# Mutating a minibinder against a transthyretin/hydroxyisourate hydrolase domain

A tryptophan, with its broad indole ring, was the most distinctive residue of the binding site. It lay on strands that also presented leucine, isoleucine, serine and histidine side chains, next to a loop bearing an aspartate. The target was a transthyretin/hydroxyisourate hydrolase domain-containing protein from Pseudomonadota, and the starting design was a 78-residue minibinder. All structures were predicted, and every change in binding was computed from them rather than measured.

Target sequence: MAVVSSHALNAVDGSHAGGIAVRLINLDTGETLFDTTMDEGGRLVREIADPEPTARYEMVFETGDYWESRVAQTHGVRIMHEAVVRFTMPDPAGRYHVPLILSPHGLSLWCSTEHG

Starting design: SRLEITARKLSRLVEDILEDMKGTDSKEDIKAQILNLRQYYPGIVSIDVEISEDEILVRVVLEVDGEKTVMDFTQKRN

Structure prediction before any mutation:
Amino acid sequence: MAVVSSHALNAVDGSHAGGIAVRLINLDTGETLFDTTMDEGGRLVREIADPEPTARYEMVFETGDYWESRVAQTHGVRIMHEAVVRFTMPDPAGRYHVPLILSPHGLSLWCSTEHG
Amino acid sequence: SRLEITARKLSRLVEDILEDMKGTDSKEDIKAQILNLRQYYPGIVSIDVEISEDEILVRVVLEVDGEKTVMDFTQKRN
């Protein structure tokens, strides 16, 4: 079992960015592995059975809807409505953590290395 | 105070960044993620990062309205 996880934070007020829709897609096959929402703490953890080690995966975060409910924190025209990262899962037992920090007009996204 | 409110928000973000990066061996990557917060927290004056086998240690100096505070963080790596 591989594990894919994420954690979303709001840079404007320091809170967790909860309720963001997230999906994971195998780009080589077109399969959607999950399509869900982050919890109230802005966290997601999903197990992936037998990921293909050479496949390209894409994780999509629907960040635009998050900011549309928070108009007091945003000004100006927002043009960023999704955050997207593509990665591989070469270890079928690997843990892949993909956190992000959201701003209305900016994004920080990275992958953490797991050391047990 | 504005310093205390700002420090509370920043502390939460830094703590979560460090927890999410506890497996990294790169001080530069940790510092870069904290520096990205300067866009919304322009009072960040300095960031110092040390990594050992057991811990990540971070010191952030924050200044708001001419007042400074030193914020120390410890993240266990195991």

The binder approached with two helices. Helix 1 ran from the target's A11 to G14 loop, across L9 and I101, to H7, R43, H97 and W110. Helix 2 faced the target's I101, S103, S108 and W110. Each variant was made from the best design so far and compared with it.

## Q33I

Q33I, in helix 2, was predicted to bind better than the start. The glutamine had hydrogen-bonded to target S108 and rested against W110. Isoleucine kept only the tryptophan contact, while binder R12 gained a hydrogen bond to the backbone of target D13. A nonpolar neighbor for the indole may have been worth more than the lost bond. The mutation was carried forward.

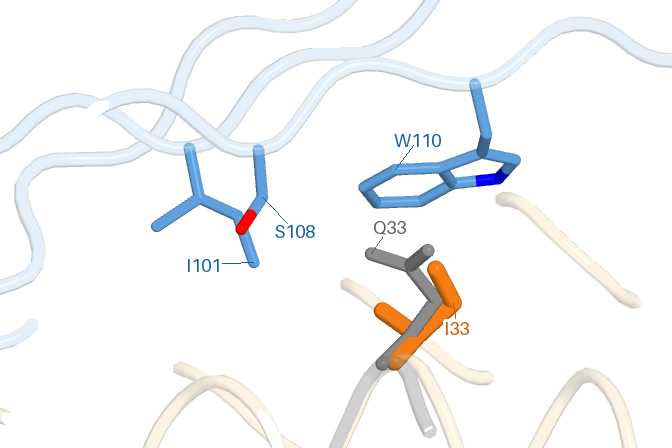
Q33I near target I101, S108 and W110, with the old side chain in gray, the new one in orange and target residues in blue. These views use one predicted model apiece and draw its polar contacts as dashes; the text follows the consensus of the predictions, so the two can differ.

## D16N

Predicted affinity increased with D16N, in helix 1. The aspartate had lain against target H7 and L9 and hydrogen-bonded to target H16. Asparagine preserved the packing without that bond. A neutral amide is easier to bury beside a leucine than a carboxylate, which may explain the gain. D16N was kept.

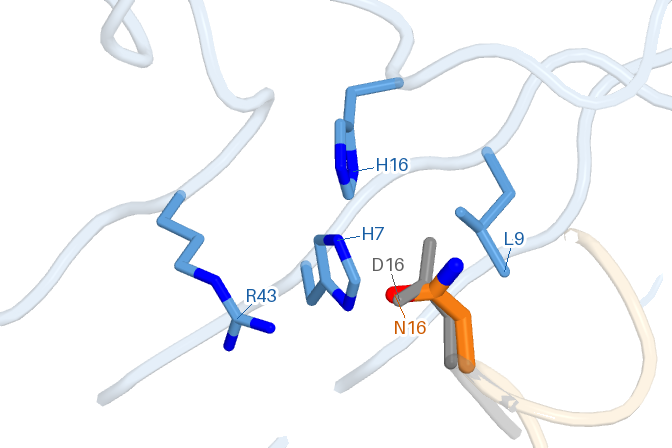
D16N with target H7, L9, H16 and R43.

## K9N+I17A

The helix 1 pair K9N+I17A outperformed the best design so far in silico. Asparagine met target D13 as lysine had, whereas alanine gave up isoleucine's packing against target I101 and only grazed L9, I101 and W110. Binder N16 traded its contact with target H7 for one with H16 and a hydrogen bond to the G14 backbone, and binder N36 lost its bond to target S108. The smaller side chains may have let the helix settle differently, but neither could be credited alone. Both were carried forward.

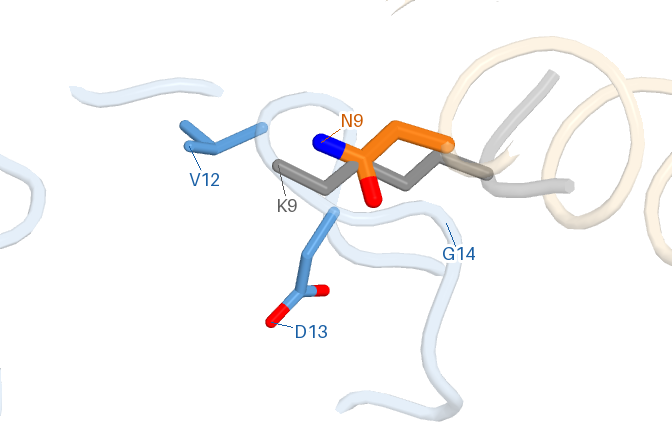
K9N beside target V12, D13 and G14.

## Y40I

Y40I, in helix 2, left predicted affinity about the same and was not kept. Tyrosine and isoleucine both leaned on target S103, suggesting that the tyrosine ring, as it sat, offered little beyond what a smaller nonpolar group could supply.

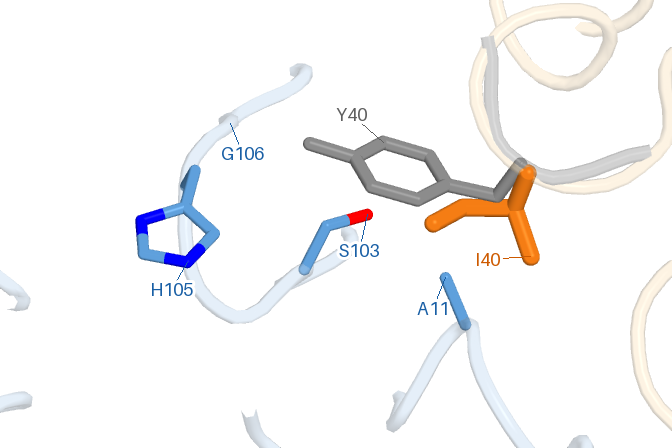
Y40I with target A11, S103, H105 and G106.

## I33F

I33F was predicted to destabilize the complex. Phenylalanine stayed on target W110 and also reached I101, and binder Y40 gained a hydrogen bond to target S108. However, binder L37 lost its own contact with I101, so the ring may have displaced a well-seated neighbor. Isoleucine was retained.

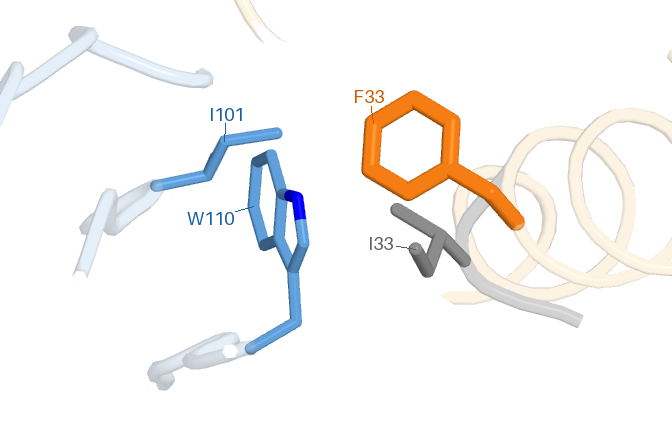
I33F near target I101 and W110.

## N9R

With N9R in helix 1, the design was predicted to bind worse, and asparagine stayed. Both residues touched target D13, but arginine formed no salt bridge despite its opposite charge. The unchanged contacts did not explain the decline.

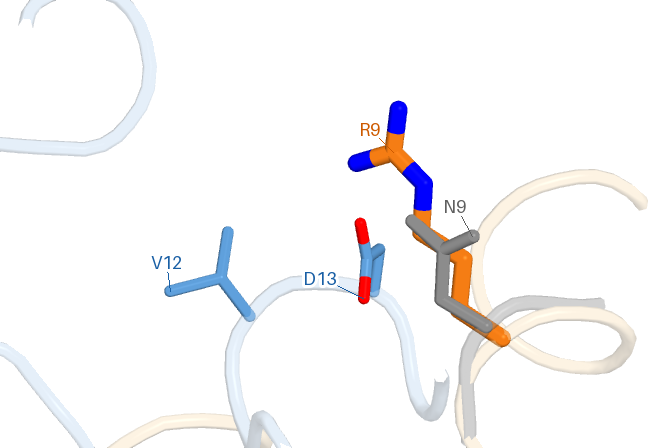
N9R beside target V12 and D13.

## M21G+I33L+N36D

Predicted affinity decreased sharply with M21G+I33L+N36D, which altered both helices. Glycine all but lost methionine's contact with target W110, leucine touched that ring as isoleucine had, and aspartate formed a hydrogen bond to target S108. Binder N16 also came away from target H16, and binder E19 lost its salt bridge to target R43. Glycine removes packing surface and tends to loosen helices, making it a plausible cause, though its effect was not isolated. None of the mutations was kept.

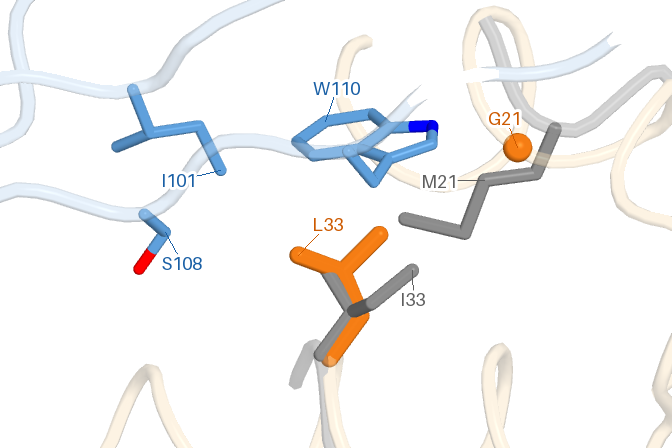
I33L and M21G with target I101, S108 and W110.

## R12T+M21Y+N36L

R12T+M21Y+N36L underperformed in silico and was set aside. In helix 1, threonine kept arginine's contact with target G14 but not S15, and tyrosine replaced methionine's packing against target W110 with a hydrogen bond. In helix 2, leucine reached W110, where asparagine had only brushed target S108.

Binder Y40 gained packing against target I101 and bonds to the backbones of I101 and S108. Meanwhile, binder L13, D20 and L37 lost contact with target A11, P99 and I101, respectively. The new bonds may not have repaid the lost packing, but no single mutation could be blamed.

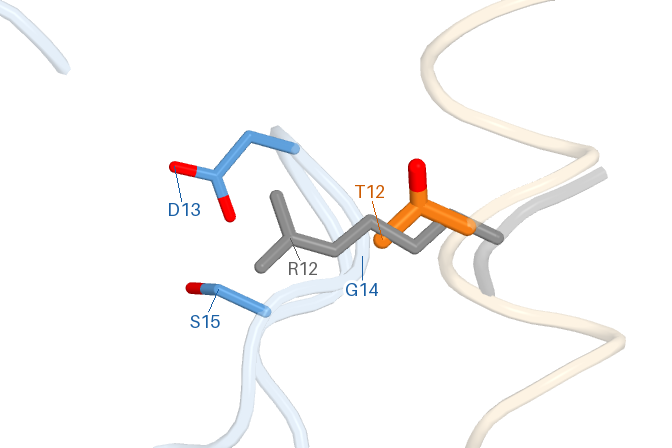
R12T beside target D13, G14 and S15.

## N36A

N36A, in helix 2, made no clear difference to predicted binding and was not adopted. Like asparagine, alanine merely skimmed target S108, while binder Y41 picked up packing against target A11. The amide at position 36 apparently contributed little in this design.

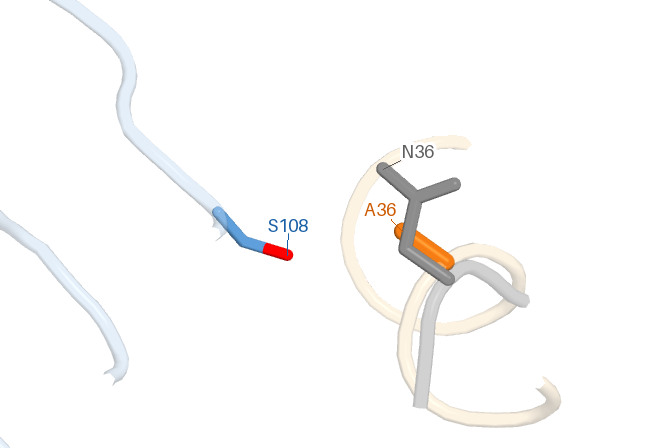
N36A near target S108.

## I33W+Y41G

I33W+Y41G was predicted to destabilize the complex severely. The new tryptophan extended beyond target W110 to P99, L100, I101, S108 and L109, and binder D29 and N36 gained packing against target W110 and S108, respectively. In the loop after helix 2, glycine lost the hydrogen bonds that Y41 had made to the backbone of target A11 and V12. Loss of that anchor, crowding by the indole, or both may have outweighed the added contacts. The pair was discarded.

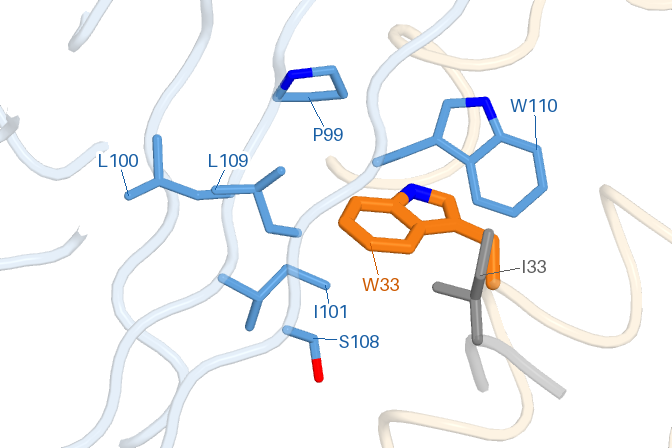
I33W among target P99, L100, I101, S108, L109 and W110.

## Y40F

Y40F was predicted to stabilize the complex. Tyrosine had rested only on target S103, whereas phenylalanine nestled among A11, I101, S103, G106, L107 and S108. Binder Q39 also gained a hydrogen bond to the backbone of target L107. Without a hydroxyl needing water or a bonding partner, the ring could probably sit deeper. Since isoleucine had brought no gain here, shape seemed to matter along with hydrophobicity. Y40F joined the best design so far.

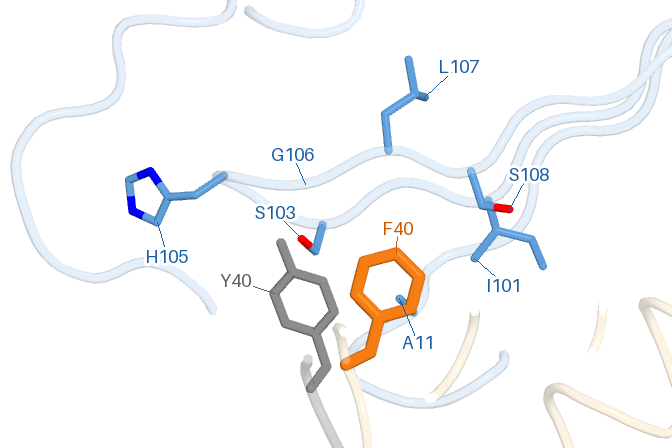
Y40F among target A11, I101, S103, G106, L107 and S108.

## G23I+I33F+N36A

The variant G23I+I33F+N36A was predicted to bind far worse and was dropped. Position 23, in the loop after helix 1, exchanged a faint contact with target H115 for one with E114, and position 36 remained at the fringe of target S108. Phenylalanine again touched target W110 and I101 while binder L37 lost I101. The decline exceeded that of I33F alone, perhaps because the loop needed glycine's flexibility, although the parent design also differed.

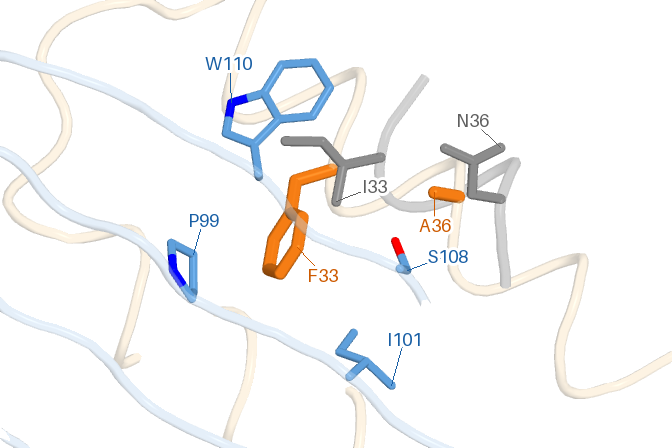
I33F and N36A with target P99, I101, S108 and W110.

## K22R

Predicted affinity held steady with K22R, which was not kept. Neither side chain made lasting contact with the target from this binder loop, and the positive charge was preserved.

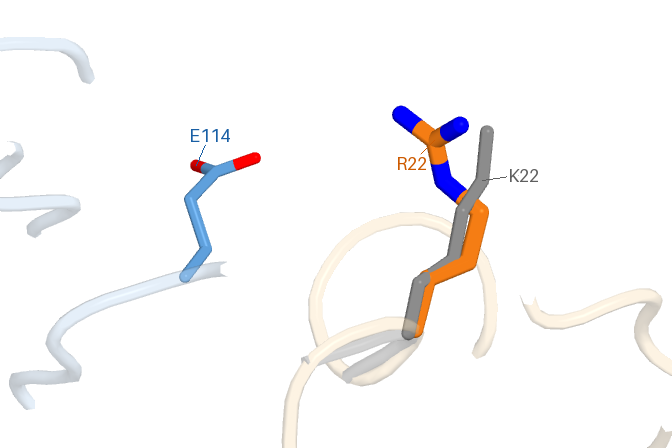
K22R with target E114.

## K22R+K68T

K22R+K68T performed on a par with the best design so far in silico. This time arginine grazed target H115, while position 68, on binder strand 3, stayed out of the interface before and after. Neither mutation was carried forward.

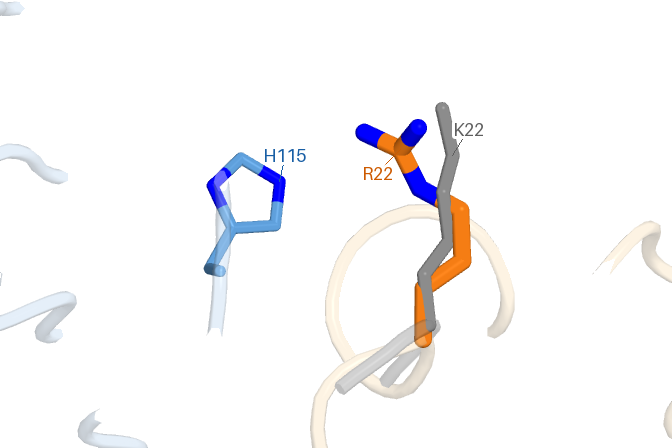
K22R with target H115.

## S52D

S52D had no appreciable effect on predicted binding and was left out. Neither serine nor aspartate engaged the target from this binder loop. Binder D20 gained a contact with target W110, with no evident benefit.

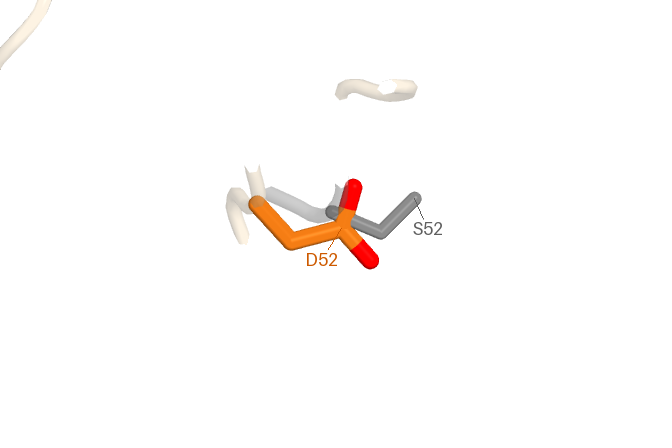
S52D, with no target residue near enough to be drawn.

## I33R+V45Q+I47V

Predicted affinity increased with I33R+V45Q+I47V. Arginine lay against target W110 as isoleucine had, and positions 45 and 47, on binder strand 1, had no persistent target contact in either form. The contacts therefore did not explain the gain. Arginine can stack on an indole through a cation–π interaction, and the strand mutations might have adjusted the binder's fold, but these possibilities were not separated. All three mutations were kept.

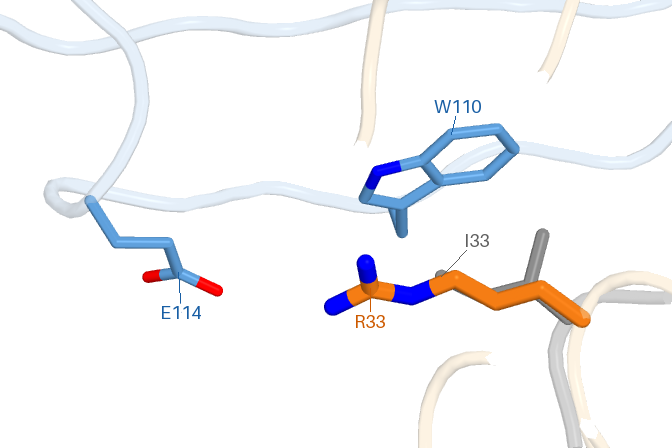
I33R near target W110 and E114.

## N16E+N36L

N16E+N36L underperformed badly in silico and was rejected. Binder N16 had touched target L9 and H16 and hydrogen-bonded to the G14 backbone, while binder N36 had lightly met target S108. The variant could not be placed reliably on the target, so its contacts were unknown. A longer, charged residue at position 16 may have fitted poorly, consistent with the earlier gain from D16N, but N36L could also have contributed.

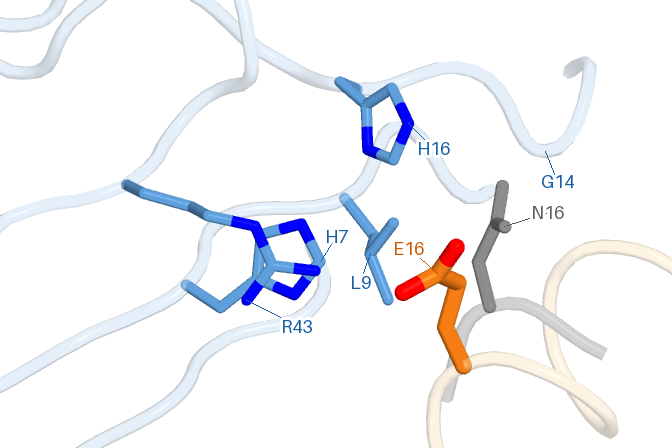
N16E with target H7, L9, G14, H16 and R43.

## D29E

D29E, in helix 2, was predicted neither to stabilize nor to destabilize the complex, and was not kept. The extra methylene preserved the charge, and neither acid made sustained contact with the target.

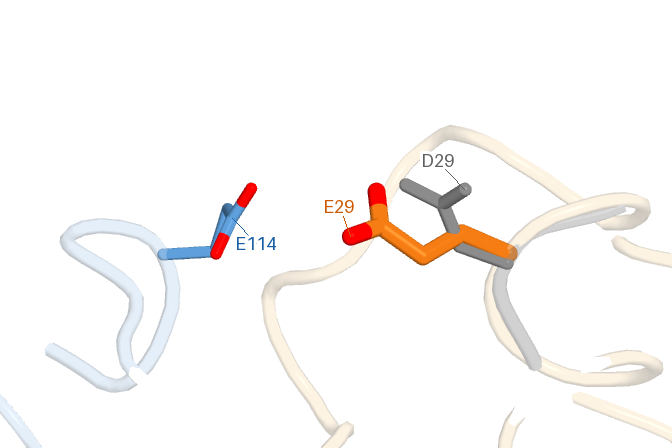
D29E with target E114.

## K9N+D16N+I17A+Q33R+Y40F+V45Q+I47V

The best design overall came from the I33R+V45Q+I47V variant, which also carried K9N, D16N, I17A and Y40F. It was predicted to bind far better than the start, and its interface was modelled with confidence.

Final design: SRLEITARNLSRLVENALEDMKGTDSKEDIKARILNLRQFYPGIQSVDVEISEDEILVRVVLEVDGEKTVMDFTQKRN

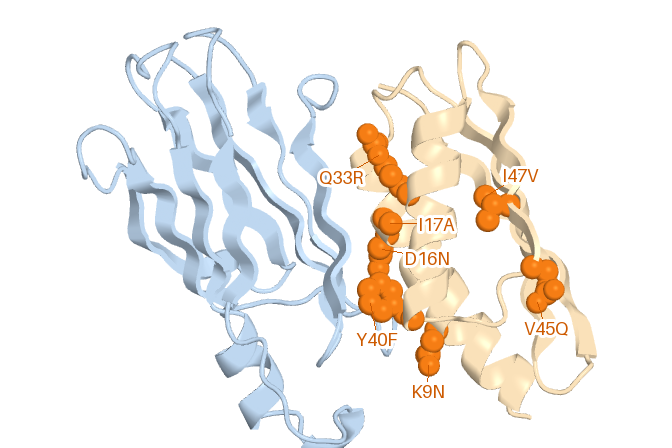
The whole final complex, with the target in pale blue, the binder in pale orange and side chains that differ from the start as orange spheres.

## What the target wanted from a binder

The predictions favored a nonpolar center. Binder L13, L37 and F40 shared target I101, with L13 also covering target L9 and F40 reaching across to A11, S103 and G106 to S108. At position 40, phenylalanine did better than tyrosine, which isoleucine had only matched. Target W110 was best served by binder M21 together with a nonaromatic residue at 33, either isoleucine or, alongside the strand mutations, arginine.

Around that center, the favored design made polar contacts. Binder N9, R12, N16 and Y41 hydrogen-bonded to the backbone of the target's A11 to G14 loop, with neutral asparagine preferred at 9 and 16. Acidic side chains had specific partners: binder E19 paired with target R43, and binder D20 with target H7 and H97.

The predictions argued against arginine at binder position 9, an acid at 16 and a bulky aromatic ring at 33. Glycine at 21 or 41 also looked risky, though it was tried only in combinations, while mutations at 22, 29, 52 and 68 made little difference. Added contacts were a poor guide to predicted affinity when they came at the cost of existing packing or backbone hydrogen bonds.